# Recognizing a head decoration protein with an antibody Fv

A surface that mixes hydrocarbon with charge asks two things of a binder: cover the nonpolar side chains, and give the polar ones partners or access to water. This site, on a head decoration protein from an Acidimicrobiia bacterium, is such a surface, built of strands and loops. All structures and binding effects here are computed, with no experimental measurement behind them.

Target sequence: MGQQIEISSVVTLDSIALFETDRSITGQDGIGYDAAPEDSTTPPADLAVRLFDAVPGLERVYVASNQVTAKRATDWDEDSLATAKSVISGLFVHYVAN

Starting Fv: VH: EVQLVQSGAEVKKPGASVKVSCKASGYTFKLHEIYWVRQAPGQGLEWIGEIWPSTLKTNFNEKFKSRATLTVDTSTSTAYLELSSLRSEDTAVYYCARDLFGDYWGQGTLVTVSS VL: DIQMTQSPSSLSASVGDRVTITCKASQNVIKLLAWFQQKPGKAPKGLIYSASNLYSGVPSRFSGSGSGTDFTLTISSLQPEDFATYYCQQVYSEPYTFGQGTKVEIK

The two are predicted to dock like this:
Amino acid sequence: MGQQIEISSVVTLDSIALFETDRSITGQDGIGYDAAPEDSTTPPADLAVRLFDAVPGLERVYVASNQVTAKRATDWDEDSLATAKSVISGLFVHYVAN
Amino acid sequence: EVQLVQSGAEVKKPGASVKVSCKASGYTFKLHEIYWVRQAPGQGLEWIGEIWPSTLKTNFNEKFKSRATLTVDTSTSTAYLELSSLRSEDTAVYYCARDLFGDYWGQGTLVTVSS
Amino acid sequence: DIQMTQSPSSLSASVGDRVTITCKASQNVIKLLAWFQQKPGKAPKGLIYSASNLYSGVPSRFSGSGSGTDFTLTISSLQPEDFATYYCQQVYSEPYTFGQGTKVEIK
């Protein structure tokens, strides 16, 4: 049973957005993606797959602790930000316990 | 443990090329980008470029773009920087580093360009 | 290119002192700023990522703050092993430029 991630702040500048969350996604190690990873079995990889699938023009995602940094080919707008927030917030909501 | 181990020091003449290796261990090589930085003697740090082992995508500082080549060999978990048309001002220690924020660094490779 | 300017270029301090180093970006880099420590003859070592987050194993006497264009590295109580050169780096826009460095020396 997953809990919805709360996004405590969003800062955007041009094509880059920084999302801060209420919990760590990776622990202390960071990991970056320049395309959707083939293996999505870890939370950061699952997040990357979902973001690359949902956000048009996404070029890079970096996830470290409670921070998600995302770069698009074009500037972030209200619609693309709303989409990214929804993906991040919902990361754990649909997990099925095994 | 994450480790980046670089090839040994090189001495080159102006106009030559050098190829520096950076062998990675302790992590899944193709999940983390490698970037390259140099430091001339007594000077600061200068970013050269980066490579993403999963996609082979590269990005360069325009200063080096015409002379630098970044490659990887995923079978040996090794990244390479090749710098051509060397000049005396290319004398520096060359470092590889992992990921956007440089969480792990190689030990450095001194390249000396001398006539 | 984004220019990163550190202040001071060098400082002298005693063990136990509070040391503050600043880094100013020529344009907004939000929080995409890292801090590094480098001792003579050694590779740089990562201290802080995303302006304020300590890497694992970095002593808690190190802290970072700032956003936008103005950033600060603070060492709350300087230790003998902290005498080194410190660099900031922006990773907002390529090329990912470094500050010129701040050398921390024994007073």

Numbering runs sequentially along each chain. The starting light chain meets target V11, L13, I16 and L18 and forms a salt bridge with target E20, while the heavy chain meets target I31 to D34, R60 and Y62. Each candidate is made from, and compared with, the current lead.

## Light Y92F and E94Q

In CDR-L3, light Y92 packs against target L13 and I16 and hydrogen-bonds to D14 and the L13 backbone. Light E94 grazes target R60. The predicted verdict is a gain, and both replacements enter the current lead. F92 keeps the packing without the hydrogen bonds, and Q94 still grazes R60. The contacts do not explain the gain or assign it to either change.

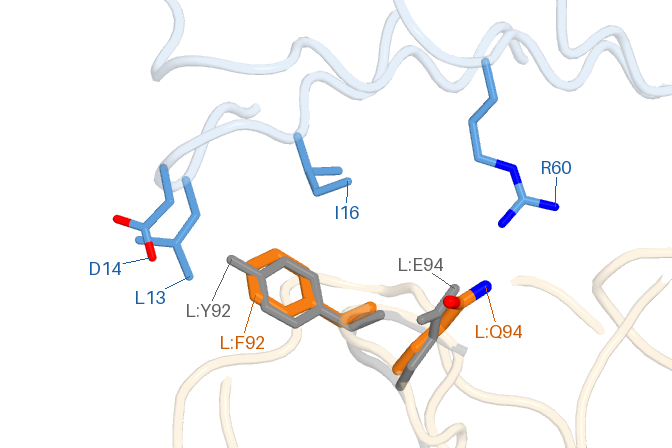
Light Y92F and E94Q by target L13, D14, I16 and R60, with old side chains gray, new ones orange and target residues blue. These views use one predicted model apiece and draw its polar contacts as dashes; a bond that most other predictions lack is treated as absent in the text.

## Heavy W52F

Heavy W52, in CDR-H2, lies across target G32, Y33, D34 and R60. The variant is predicted to bind more weakly than the current lead. F52 reaches only D34 and R60. Although heavy H32 gains a hydrogen bond to the target G30 backbone, the smaller ring probably covers too little surface.

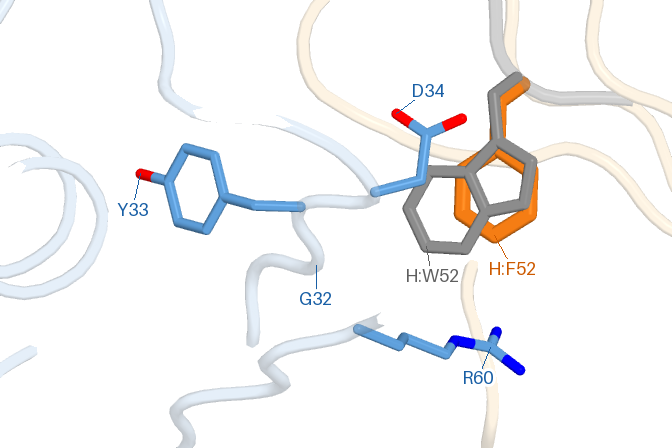
Heavy W52F by target G32, Y33, D34 and R60.

## Light L32G

Light L32, in CDR-L1, rests against target T69. Predicted binding deteriorates sharply, and no reliable bound arrangement emerges. Glycine removes the side chain and frees the backbone, so a gap or a looser loop may be responsible.

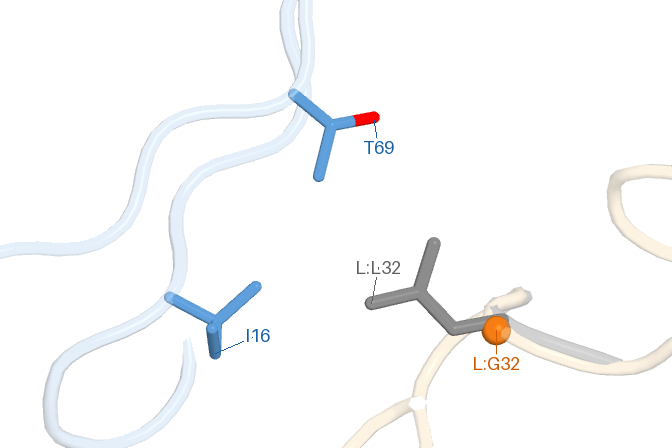
Light L32G, overlaid on the earlier pose, by target I16 and T69.

## Light S50R

Light S50, in CDR-L2, hydrogen-bonds to target Q67. The computed verdict is a loss. R50 keeps that bond, packs on target L18 and Q67, and hydrogen-bonds to the F19 backbone. Light I30 and L32 gain contact with L18 as light K31 loses it. The added contacts may not repay the cost of accommodating a long, charged side chain.

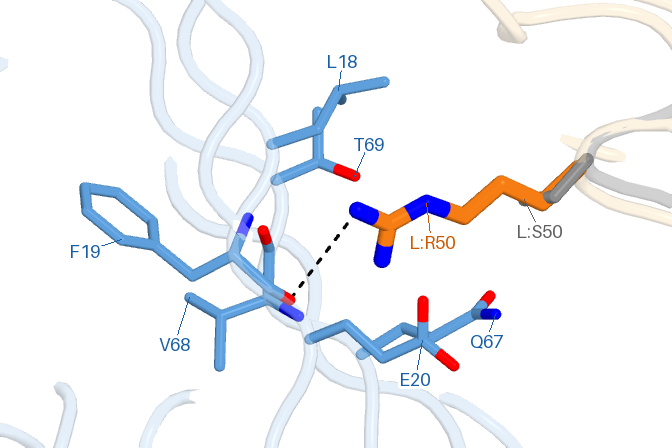
Light S50R by target L18, F19, E20 and Q67 to T69.

## Heavy W52N and light N53Y

Heavy W52 covers target G32 to D34 and R60, while light N53, in CDR-L2, brushes target Q67. The expected association is far weaker than in the current lead, with no dependable pose. Losing the indole is a plausible cause, but this pair cannot separate the two effects.

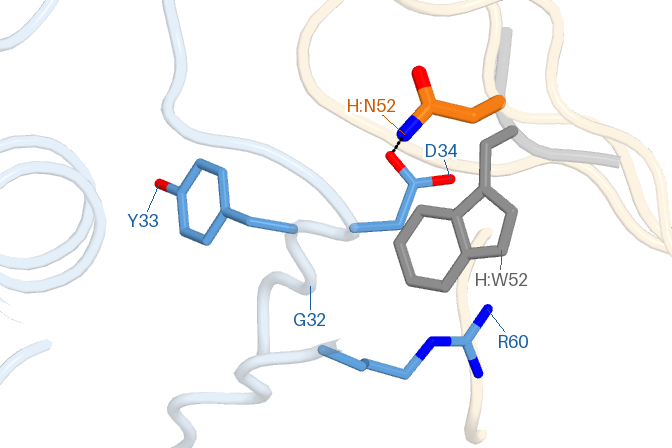
Heavy W52N by target G32, Y33, D34 and R60.

## Light I30N and S56D

Light I30, in CDR-L1, packs on target V11 and L13, and light S56, in CDR-L2, only skims target Q28. Predicted binding falls steeply, and the placement is uncertain. An amide should suit two aliphatic neighbors poorly, though the new acid could also contribute.

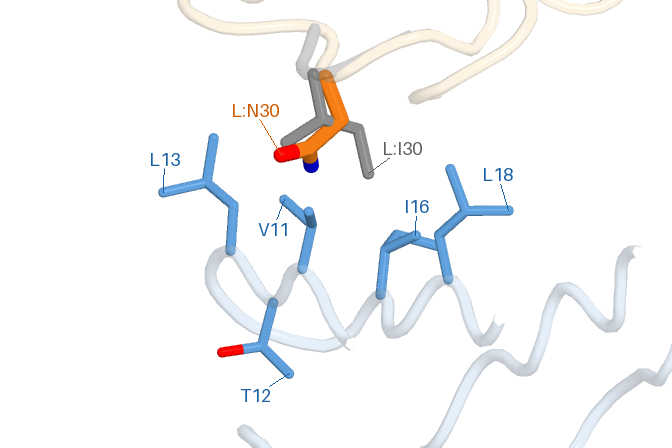
Light I30N, overlaid on the earlier pose, by target V11 to L13, I16 and L18.

## Light L32I

This replacement exchanges the leucine against target T69 for its isomer. The modelled verdict is a loss, without a trustworthy pose. Isoleucine is similarly nonpolar but branches nearer the backbone, which suggests that shape matters here.

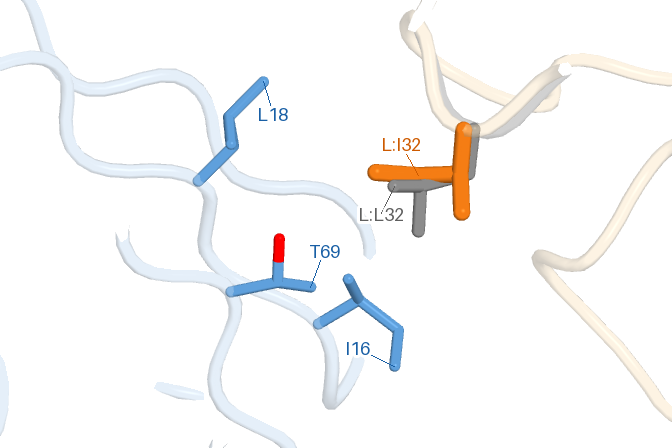
Light L32I by target I16, L18 and T69.

## Heavy W52K and D99Y

Heavy W52 spans target G32 to D34 and R60, and heavy D99, in CDR-H3, touches target Y62. The variant is predicted to bind far more weakly than the current lead, and its pose is unresolved. Lysine lacks a flat face and brings positive charge near R60, but the bulk of Y99 may also interfere.

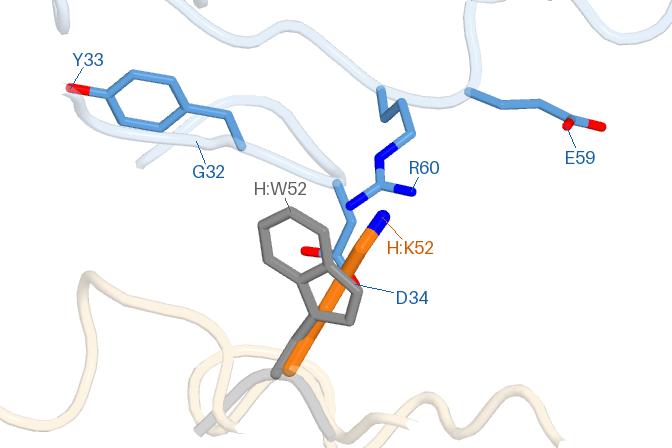
Heavy W52K, overlaid on the earlier pose, by target G32 to D34, E59 and R60.

## Heavy W52N

Here the tryptophan over target G32 to D34 and R60 is replaced alone. Computed binding deteriorates sharply, with no settled pose. W52N therefore suffices for a large loss without light N53Y. Together with W52F, it points to a need for broad aromatic cover.

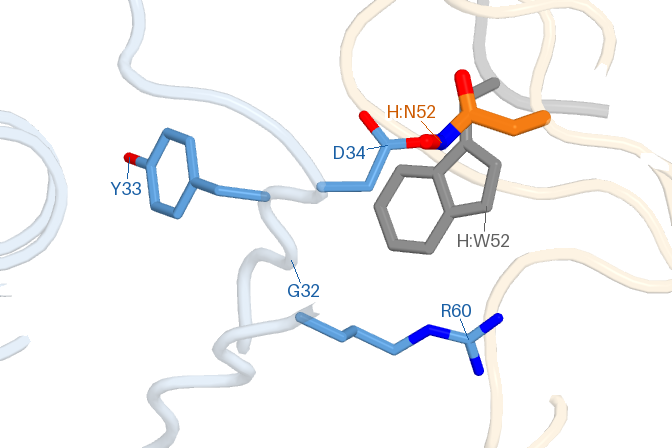
Heavy W52N by target G32, Y33, D34 and R60.

## Light F92L

Light F92 packs against target L13 and I16. The predicted verdict is a loss, and the model cannot place the variant reliably. Leucine remains hydrophobic but probably cannot match the ring's reach across both side chains.

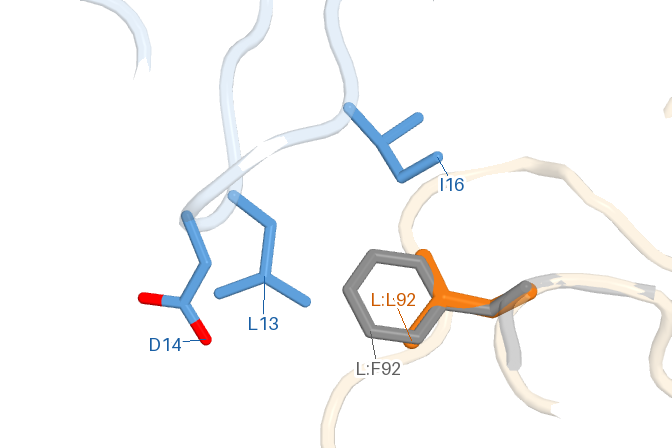
Light F92L by target L13, D14 and I16.

## Heavy L31K and light N28H

Heavy L31, in CDR-H1, packs on target I31, and light N28, in CDR-L1, on target L13. The variant is expected to bind about as strongly as the current lead, which is retained. H28 still meets L13, while heavy K31 only brushes target I31, G32 and D39. Close packing by heavy L31 seems dispensable, unless the two changes offset each other.

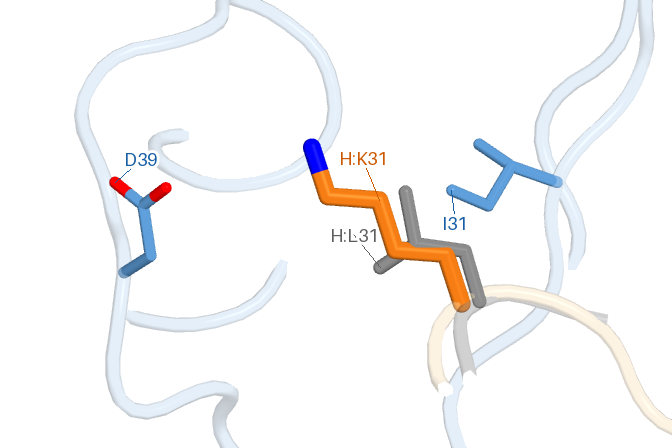
Heavy L31K by target I31 and D39.

## Light K31Y

Light K31, in CDR-L1, lies against target L18, and in the starting design it pairs with target E20. Predicted binding drops steeply, leaving no credible pose. Lysine offers a flexible hydrocarbon stem with a positive tip, a combination that a rigid, neutral ring probably cannot replace.

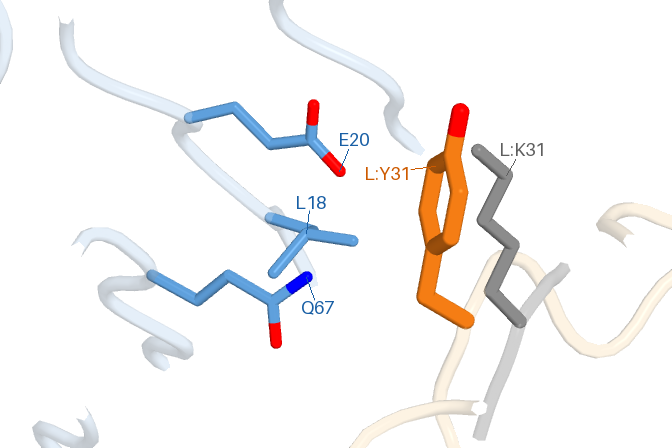
Light K31Y by target L18, E20 and Q67.

## Heavy L31M and light I30T

Heavy L31 contacts target I31, and light I30 contacts target V11 and L13. The computed verdict is a large loss, with the pose in doubt. Neither change is isolated, but both candidates with a polar residue at light position 30 fare badly, consistent with a need for hydrocarbon there.

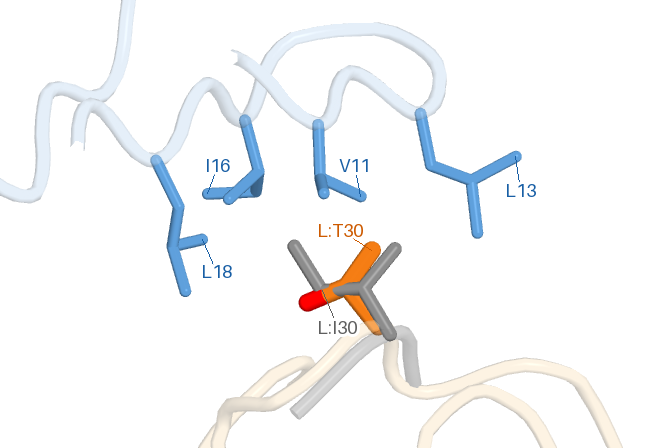
Light I30T by target V11, L13, I16 and L18.

## Light F92Q

This replacement puts an amide where the light F92 ring covers target L13 and I16. The modelled association is far weaker than in the current lead and has no reliable geometry. The loss exceeds that with leucine, suggesting that both nonpolar character and ring shape count.

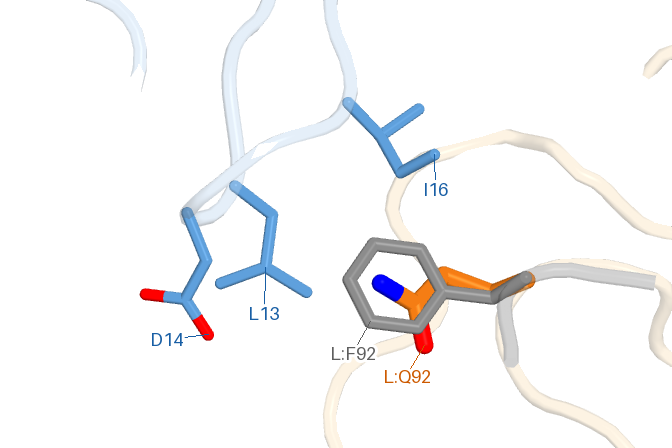
Light F92Q by target L13, D14 and I16.

## Heavy K57H

Heavy K57, in CDR-H2, packs against target D34. Predicted binding improves, and H57 joins the current lead. Histidine keeps the packing and adds a hydrogen bond to D34. Its compact ring may present a donor more precisely than the mobile lysine does.

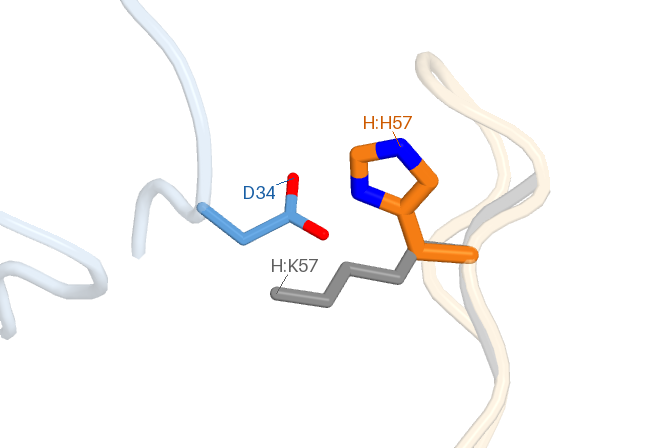
Heavy K57H by target D34.

## Light L32Q and S50T

Light L32 rests on target T69, and light S50 hydrogen-bonds to target Q67. The predicted verdict is a loss. T50 keeps the bond and adds packing on Q67, whereas Q32 makes only glancing contact with target L18 and T69. Lost leucine packing would fit the earlier results, although threonine may share responsibility.

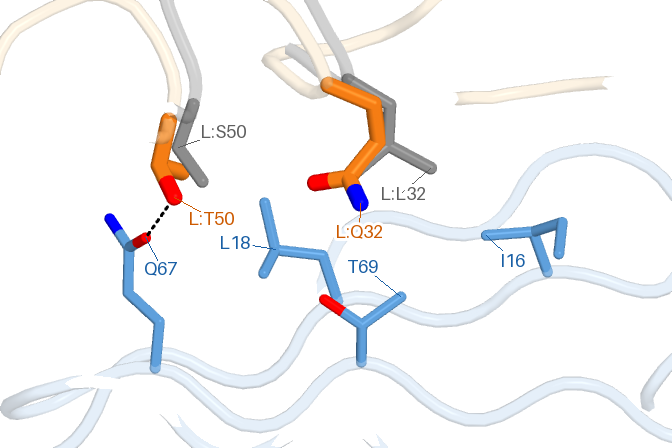
Light L32Q and S50T by target I16, L18, Q67 and T69.

## Heavy L31N and D103S

Heavy L31 packs on target I31, while heavy D103, in CDR-H3, has no persistent target contact. The variant is predicted to bind more strongly and becomes the current lead. N31 just brushes target I31 and G32, and S103 makes no steady contact, but heavy Y104 gains a hydrogen bond to target D29. Removing an acid may ease the approach to D29, though neither replacement is tested alone.

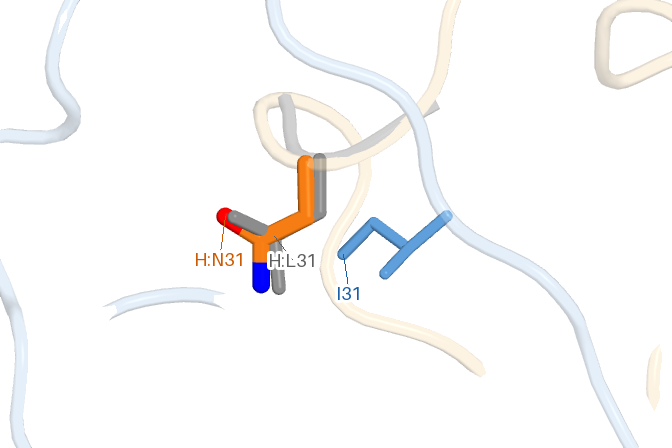
Heavy L31N by target I31.

## Heavy Y104R

Heavy Y104, in CDR-H3, hydrogen-bonds to target D29. Expected binding holds steady, so the current lead keeps its tyrosine. R104 forms a salt bridge with D29, suggesting that either kind of partner serves this carboxylate.

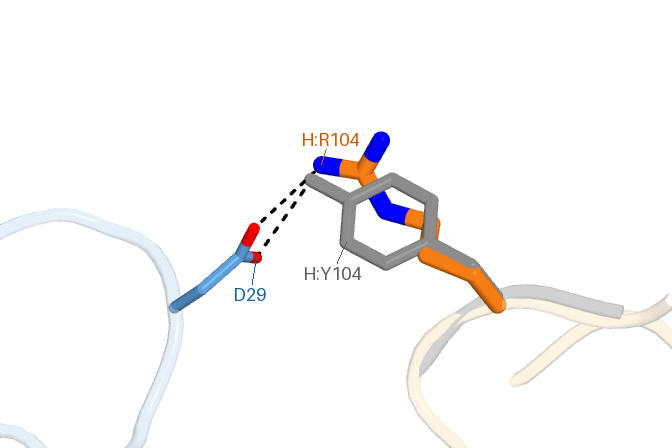
Heavy Y104R by target D29.

## The resulting design

The best design carries light Y92F and E94Q with heavy L31N, K57H and D103S. It is predicted to bind far better than the starting Fv, with a confidently modelled interface.

Final Fv: VH: EVQLVQSGAEVKKPGASVKVSCKASGYTFKNHEIYWVRQAPGQGLEWIGEIWPSTLHTNFNEKFKSRATLTVDTSTSTAYLELSSLRSEDTAVYYCARDLFGSYWGQGTLVTVSS VL: DIQMTQSPSSLSASVGDRVTITCKASQNVIKLLAWFQQKPGKAPKGLIYSASNLYSGVPSRFSGSGSGTDFTLTISSLQPEDFATYYCQQVFSQPYTFGQGTKVEIK

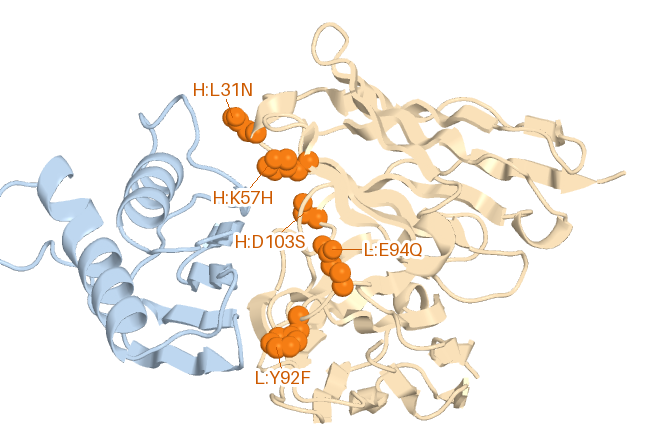
The final complex, with the target pale blue, the binder pale orange and side chains that differ from the start as orange spheres.

## What this target asks of a binder

The predictions favor closely fitted nonpolar side chains. Heavy W52 supplies a broad ring over target G32 to D34 and R60, light F92 covers target L13 and I16, and light L32 fits against target T69. Light I30 appears to suit target V11 and L13, although it is only replaced in pairs. Heavy L100 and F101 pack on target Y62 but remain untested.

The favored design also gives polar groups partners. Light K31 pairs with target E20, light S50 with target Q67, heavy T55 and H57 with target D34, heavy R98 and Y104 with target D29, and heavy E50 and light Y96 with target R60. Heavy position 31 appears tolerant of polar residues.

The predictions argue against shrinking heavy W52, replacing light F92 with a nonaromatic residue, reshaping light L32, or making light position 30 polar. They also disfavor tyrosine at light 31 and arginine at light 50, where extra contacts do not make up a better fit.